Researcher: The target is a peptidyl-prolyl cis-trans isomerase from Myxococcia: MKVESGKIVKLEYKLTKKNGELIESSSVKGPIEFVVGRGHFLPGLEAKLVGMEAGESKTFYLSPEEGFGAKDSGPTREMPKSDFPENTEFKVGARFSAKLPGGIEVYFEVIENKIDTVVVRLHHPLEGETITAEVTVLEVQEAN

The starting binder is a nanobody, numbered sequentially along its chain: EVQLVESGGGLVQAGGSLRLSCVASGINIRLYPFAWYRQPPGNERDWVATIYGILTGYADSVKGRFTVSRDNAKNTLYLQMNSLEPEDTATYYCWDVFGDIWGQGTLVTVSS

The two are predicted to dock like this:
Amino acid sequence: MKVESGKIVKLEYKLTKKNGELIESSSVKGPIEFVVGRGHFLPGLEAKLVGMEAGESKTFYLSPEEGFGAKDSGPTREMPKSDFPENTEFKVGARFSAKLPGGIEVYFEVIENKIDTVVVRLHHPLEGETITAEVTVLEVQEAN
Amino acid sequence: EVQLVESGGGLVQAGGSLRLSCVASGINIRLYPFAWYRQPPGNERDWVATIYGILTGYADSVKGRFTVSRDNAKNTLYLQMNSLEPEDTATYYCWDVFGDIWGQGTLVTVSS
């Protein structure tokens, strides 16, 4: 049975930056199981899994667009200024960081300063990175 | 307009499992961070899990029992809850972190 969109795959993986720095691996988080083509994992990697079989291992090289996005390609969001700390300066080009619950750090940049709102661009910590993805397909199953 | 709608709550015996869903509209869940919170009866909302792309985080009280995931084609976030305990009884909310938008919540009751 081959991997294709709509099938369930169980995958071992290791994601590294071009410089070899570890991003994430199944040796730490355990294997991942997902329905292919749903964007549960990296969509650019999911597309490359098509045609693989159980027991097969491959290394893929993902462009930033296939991974976490090109540099400066993050989405924009309009936010109320009241959501920011007191005395925040909203100059266009200003950069902020925040920690999500659980400690995940996020970055954003002021794109437009309005009267009561600000438009920010989200900067993913891994934007612009070329990703090496080493994968092993453990199982391929029909979705029920 | 961003809208979040939770579902999948209900009554379950201790040791059981439930999967909660959070259907989003007006936002692409792939591009933004989201979190699950829960509010036990008579208490404040507590953080449960965060998802931002493939990055995830969990409260210590749920690590190894709960898994957050998503289905981008359905624009839906999931919270798989296993090995449920009576102290997991709460109304569960999904949260659009940057938009500061909450769903209406779905009640989970875990009986002993």

Where do they meet?

Modeller: The binder's CDR1 and CDR3 lie against target Pro75, Arg77, Leu100 and Leu122. CDR2 reaches target Phe41, Leu42, Phe68 and Ile104, while the framework touches the loops around target Gly39 and Pro101. All structures and outcomes here are computed predictions, plausible but untested by experiment. Each variant is compared with the template, the best design up to that point.

Researcher: Would Gly53→Asp hurt the binder's grip on the target?

Modeller: No, it is predicted to improve it, and becomes the template. This CDR2 glycine has no steady contact, whereas aspartate rests against target Phe68. Binder Arg30 and Pro33 also gain packing, though Tyr32 loses a hydrogen bond. The side chain may fill unused space or steady the loop.

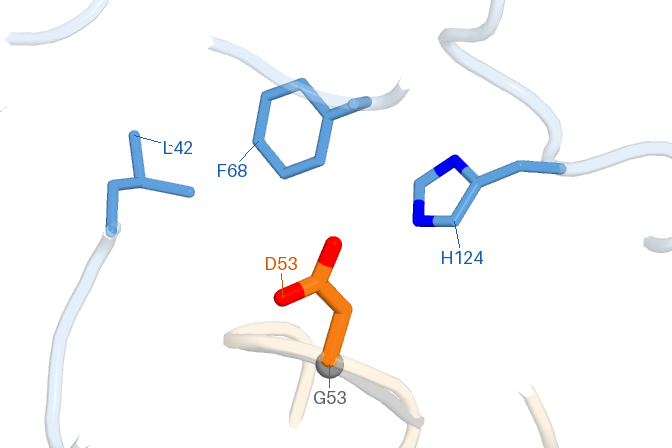
Gly53→Asp near target Leu42, Phe68 and His124, with the old side chain gray, the new one orange and target residues blue. Throughout, dashed lines are the polar contacts of just the one model drawn; the text follows the consensus of the predictions, so the two can differ.

Researcher: Is Gly99→Leu an upgrade over that template?

Modeller: Yes, a predicted upgrade, and it is carried forward. The CDR3 glycine only grazes target Arg77, while leucine packs against it and makes a backbone hydrogen bond. Binder Phe98 also gains a backbone bond to Arg77 and packing on target Pro75 and Thr76. A less flexible loop probably seats better here.

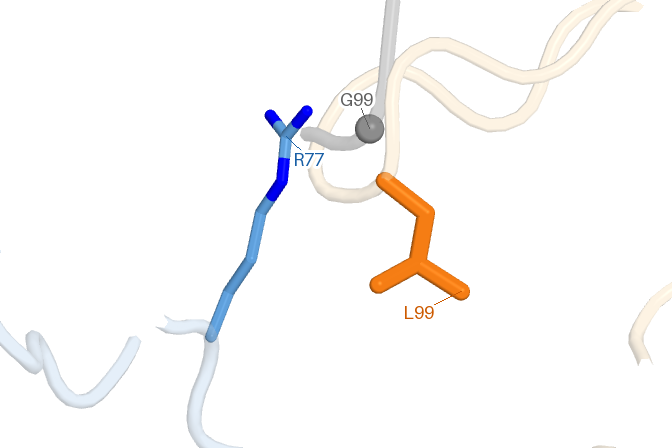
Gly99→Leu beside target Arg77.

Researcher: Would you expect Arg30→Ile/Leu55→Ile/Thr56→Arg/Phe98→Tyr to help engagement?

Modeller: No, it should hinder it greatly. Binder Tyr98 and Arg56 add hydrogen bonds to the target backbone, and Ile55 keeps the contact with target Ile104. But Ile30 loses arginine's bond to target Gly67, and packing on target Leu100 and Pro101 thins. No single mutation can be blamed.

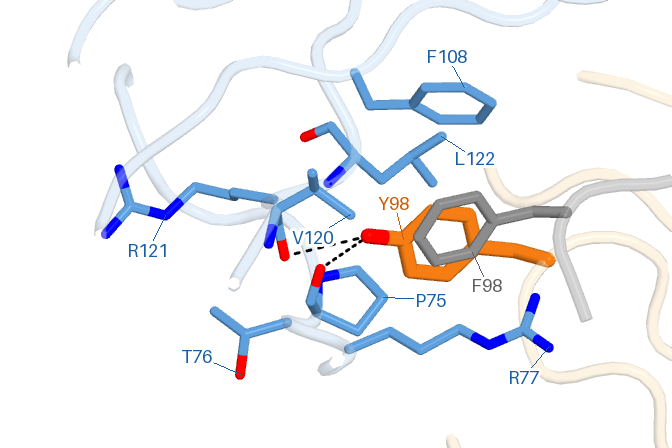
Phe98→Tyr among target Pro75, Arg77, Phe108, Val120 and Leu122.

Researcher: What would you anticipate from Tyr52→Phe?

Modeller: Essentially no change in predicted binding, so the template stays. This CDR2 ring still lies on target Leu100, Val106, His124 and Pro125, and adds Leu122. The hydroxyl appears dispensable on this largely nonpolar patch.

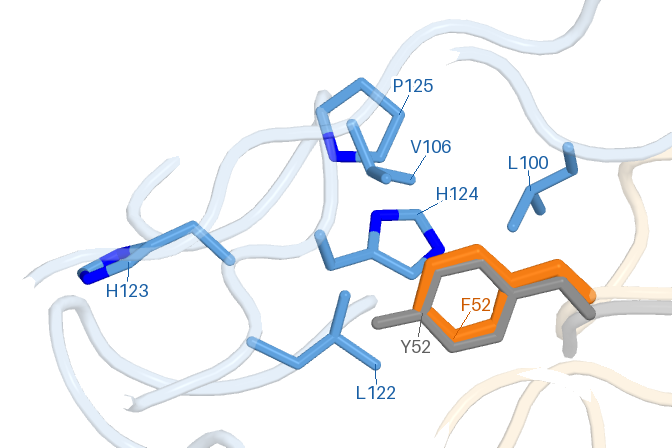
Tyr52→Phe near target Leu100, Val106, Leu122, His124 and Pro125.

Researcher: Does Thr56→Ile tend to improve or spoil binding?

Modeller: Neither, in the predictions. The CDR2 threonine only brushes target Lys29 and Ile104, and isoleucine merely brushes Ile104. The extra hydrophobic surface seems to find little to cover.

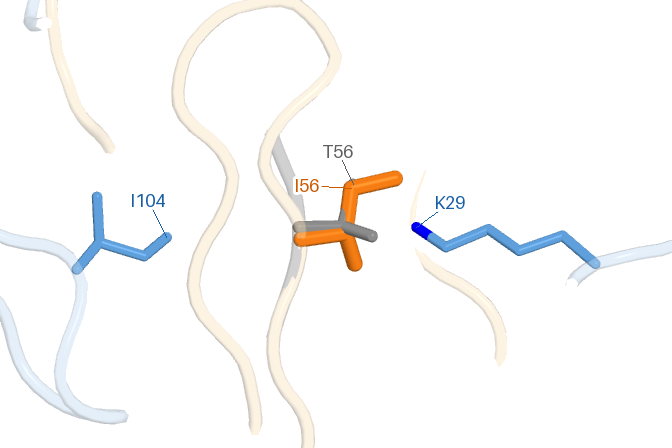
Thr56→Ile near target Lys29 and Ile104.

Researcher: Would Leu99→Tyr hurt the grip?

Modeller: Yes, predicted binding weakens sharply. Tyrosine keeps both the packing and the backbone bond with target Arg77, so local contacts don't explain it. Elsewhere, binder Pro33, Tyr37 and Tyr52 lose target Leu122, Pro101 and Leu100, respectively. The larger ring may shift how the whole binder sits.

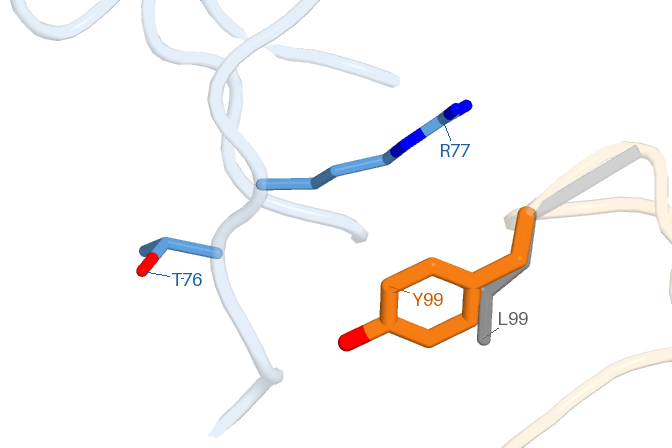
Leu99→Tyr beside target Thr76 and Arg77.

Researcher: Is Leu31→Lys an upgrade?

Modeller: No, it is a predicted sideways move. The CDR1 leucine packs on target Pro75, while lysine only skims it, Ser73 and Leu122. That packing apparently contributes little.

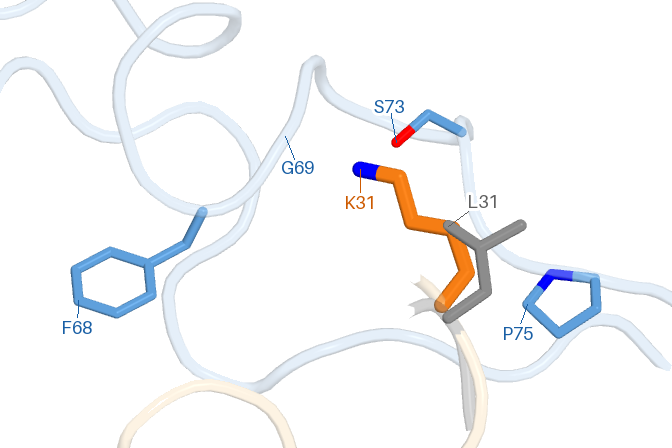
Leu31→Lys near target Phe68, Ser73 and Pro75.

Researcher: Would you expect Arg30→Ser to help?

Modeller: No, modelled engagement seems unaffected, and the template stands. The CDR1 arginine packs on target Pro43 and bonds to the Gly67 backbone, while serine holds no lasting contact. Those interactions may barely repay the cost of immobilizing a long, flexible side chain.

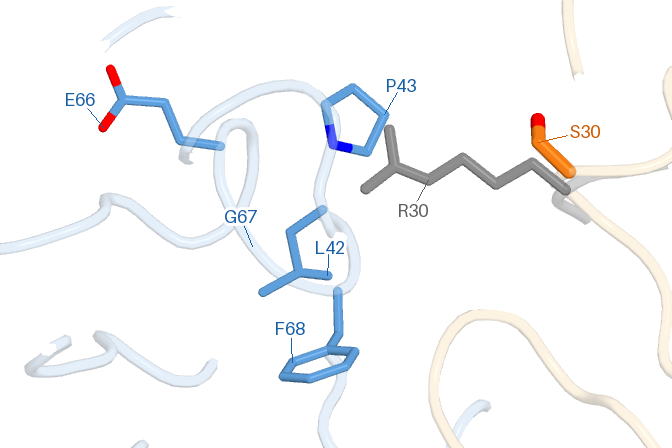
Arg30→Ser near target Pro43, Gly67 and Phe68.

Researcher: What outcome would you anticipate for Phe98→Glu?

Modeller: A decline in predicted binding. The CDR3 phenylalanine nestles among target Pro75, Thr76, Arg77, Phe108, Val120 and Leu122. Glutamate forms a salt bridge with Arg77 but gives up Pro75, Thr76, Val120 and the backbone bond. The charge pair probably cannot replace a ring in this mostly hydrophobic pocket.

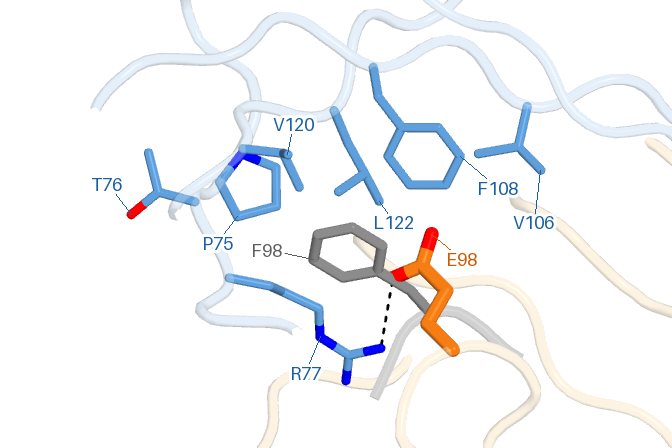
Phe98→Glu among target Pro75, Arg77, Phe108, Val120 and Leu122.

Researcher: Does Tyr52→Leu improve or spoil binding?

Modeller: It is predicted to do neither. Leucine lets go of target Val106 and Pro125 but keeps Leu100 and His124. A medium-sized hydrophobic side chain seems sufficient here.

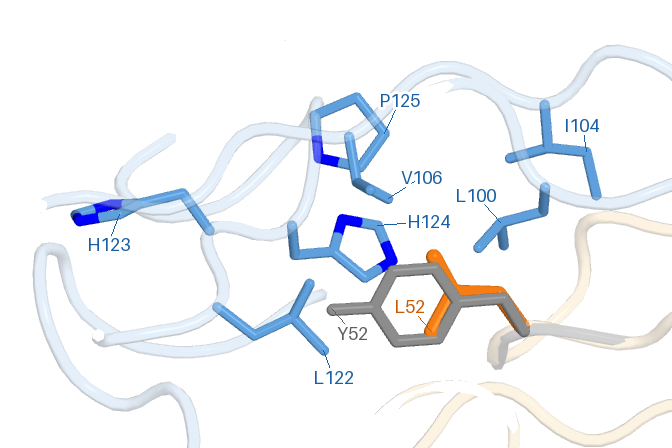
Tyr52→Leu near target Leu100, Val106, His124 and Pro125.

Researcher: Would Phe98→Trp hurt the grip?

Modeller: No, predicted binding holds steady, and phenylalanine stays. Tryptophan keeps the same pocket contacts and backbone bond and adds target Arg121, while binder Leu99 loses its packing on target Arg77. The pocket seems to accept a larger ring without rewarding it.

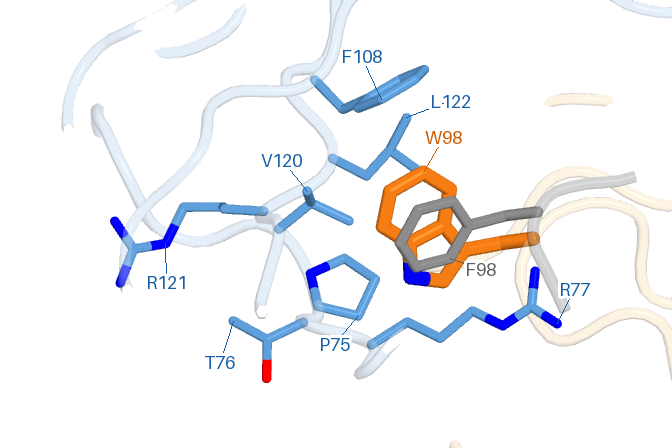
Phe98→Trp among target Pro75, Arg77, Phe108, Val120, Arg121 and Leu122.

Researcher: Is Ile54→Ser an upgrade?

Modeller: No, a large predicted downgrade. The CDR2 isoleucine packs into a hydrophobic cluster of target Phe41, Leu42 and Phe68, where small, polar serine makes no stable contact. Binder Tyr37 and Tyr52 lose packing too, suggesting that Ile54 anchors more than its own neighborhood.

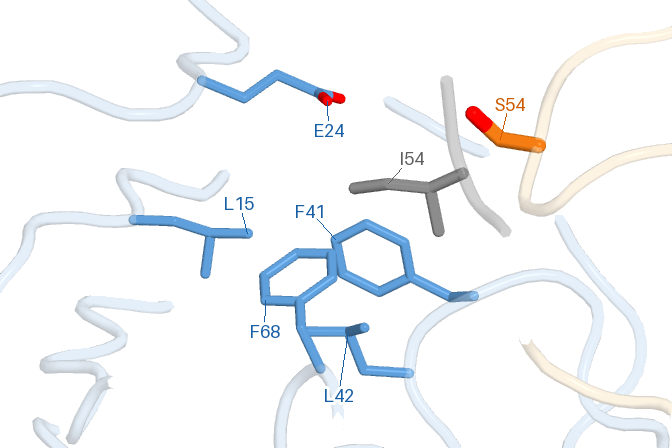
Ile54→Ser near target Phe41, Leu42 and Phe68.

Researcher: Would you expect Tyr32→Phe/Tyr52→Ser/Ile54→Met/Val97→Thr to help?

Modeller: No, it should hinder engagement severely. Binder Met54 still reaches the cluster, and Phe32 keeps target Pro75 and adds Leu122. However, Ser52 trades the patch around target Leu100 and His124 for Ile104, and Thr97 loses target Pro101. Reduced hydrophobic cover is a plausible cause, though the mutations cannot be separated.

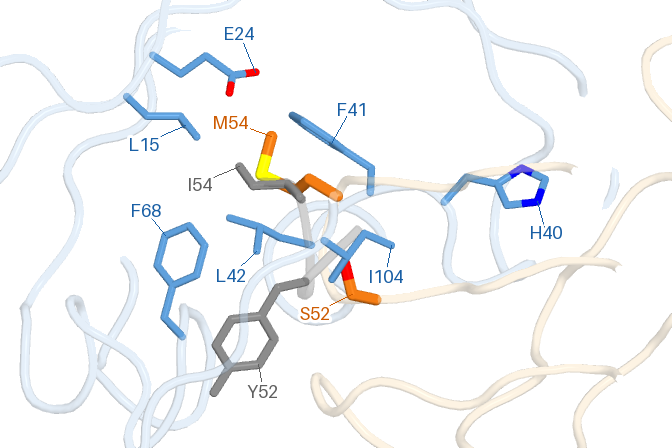
Ile54→Met and Tyr52→Ser near target Phe41, Leu42, Phe68 and Ile104.

Researcher: What would you anticipate from Phe98→Leu?

Modeller: A predicted decline. Leucine keeps packing on target Arg77, Phe108 and Leu122, but loses Pro75, Thr76, Val120 and the backbone bond, much as glutamate does. Hydrophobicity alone seems insufficient, and the pocket probably needs a ring's breadth.

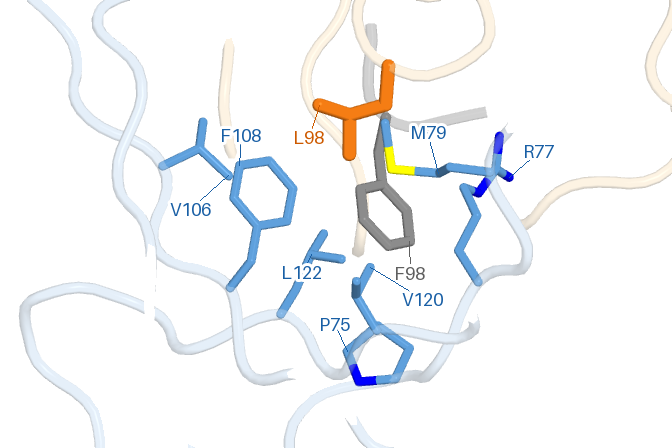
Phe98→Leu among target Pro75, Arg77, Phe108, Val120 and Leu122.

Researcher: Does Thr50→Arg/Tyr52→Ser/Leu99→Ile/Asp100→Glu improve or spoil binding?

Modeller: It is predicted to spoil it badly. The complex cannot be placed reliably, so the new contacts are unknown. In the template, binder Thr50 and Tyr52 cover target Leu100, and Thr50 bonds to the target Pro101 backbone. Binder Leu99 holds target Arg77, which Asp100 only grazes. A bulky charge at 50 and a small polar group at 52 may suit that nonpolar surface poorly, but neither is isolated.

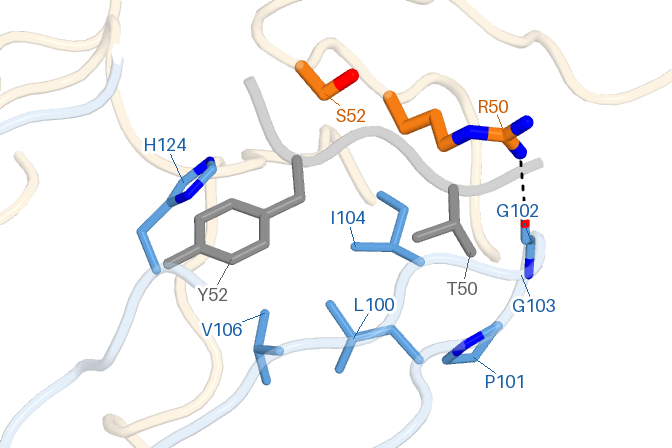
Tyr52→Ser and Thr50→Arg near target Leu100, Pro101, Ile104 and His124.

Researcher: Would Arg30→Ser/Tyr52→Phe/Gly57→Glu/Val97→Ile hurt the grip?

Modeller: No, it is predicted to improve it, and this variant becomes the template. Binder Glu57 packs on target Gly102 and Ile104, where glycine hardly reaches, and neighboring Thr56 gains a backbone bond to target Lys29. Binder Ile97 keeps valine's contacts with target Leu100 and Pro101. Ser30 and Phe52 behave as they do singly, where each is neutral. That points toward position 57 or 97, though the combination may matter.

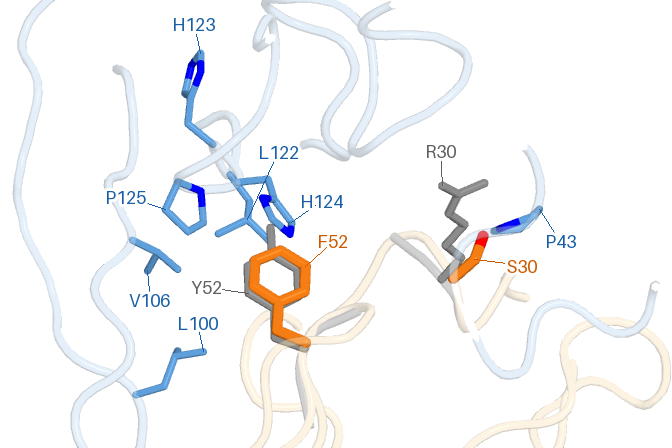
Tyr52→Phe and Arg30→Ser near target Pro43, Leu100, Val106, Leu122 and His124.

Researcher: Is Glu57→His an upgrade over this template?

Modeller: No, the prediction is a sideways move, so glutamate stays. Histidine packs on the same target residues, Gly102 and Ile104, and adds a hydrogen bond to the Gly102 backbone. A negative charge appears unnecessary here.

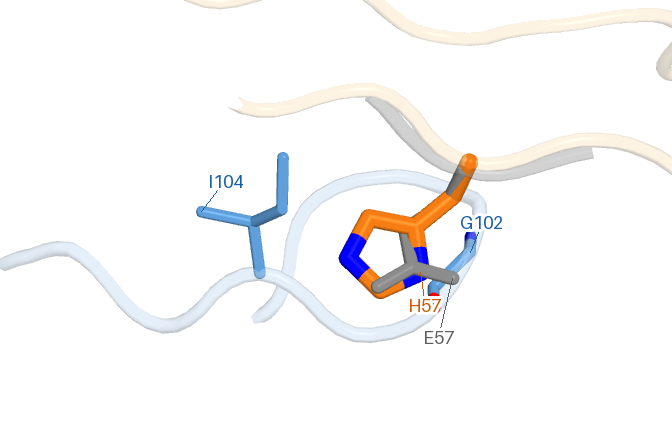
Glu57→His beside target Gly102 and Ile104.

Researcher: Would you expect Phe98→Leu to help in this template?

Modeller: No, it should hinder engagement. Leucine retains only target Phe108 and Leu122, losing the rest of the pocket and the backbone bond to Arg77. Binder Phe52 also slips off target Leu100. The apparent preference for a ring holds in both templates.

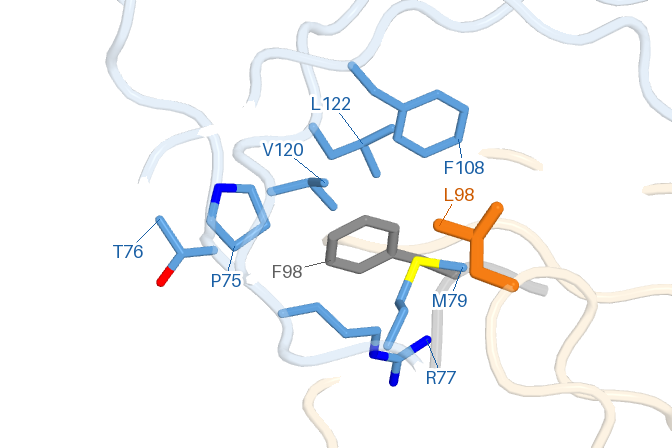
Phe98→Leu near target Pro75, Thr76, Arg77, Phe108, Val120 and Leu122.

Researcher: Which design is best overall?

Modeller: The one carrying Arg30→Ser/Tyr52→Phe/Gly53→Asp/Gly57→Glu/Val97→Ile/Gly99→Leu. It is predicted to bind far better than the start, with a confidently modelled interface.

Its sequence is: EVQLVESGGGLVQAGGSLRLSCVASGINISLYPFAWYRQPPGNERDWVATIFDILTEYADSVKGRFTVSRDNAKNTLYLQMNSLEPEDTATYYCWDIFLDIWGQGTLVTVSS

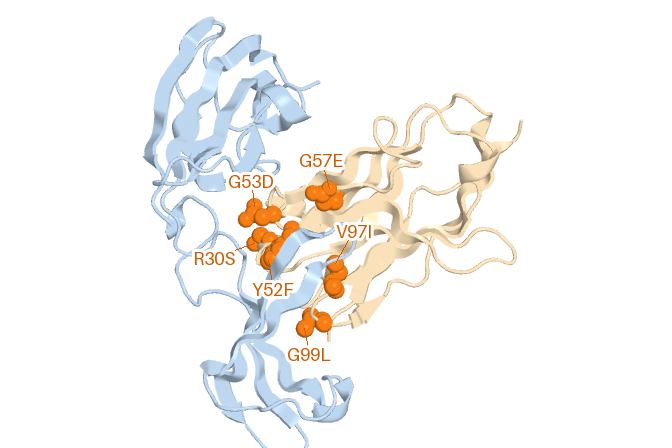
The final complex, with the target pale blue, the binder pale orange and side chains that differ from the start as orange spheres.

Researcher: What does this target want from a binder?

Modeller: The predictions favor two hydrophobic anchors: isoleucine at binder position 54, against target Phe41, Leu42 and Phe68, and phenylalanine or tryptophan at 98, in the pocket between target Pro75, Phe108 and Leu122. They also favor keeping target Leu100 and Pro101 covered, since weaker variants repeatedly lose packing there. Binder position 52 helps provide that cover, with tyrosine, phenylalanine or leucine.

Around the anchors, the predictions prefer Asp53 and Leu99 to glycine. Glutamate or histidine at 57 and isoleucine at 97 are compatible with the best predicted binding, although their separate contributions are unresolved. Binder positions 30, 31 and 56 tolerate the single mutations tried.

The choices to avoid are serine at 54, leucine or glutamate at 98, and tyrosine at 99. Serine at 52 is suspect, but appears only in combinations. In these predictions, an added hydrogen bond or salt bridge does not make up for lost hydrophobic packing.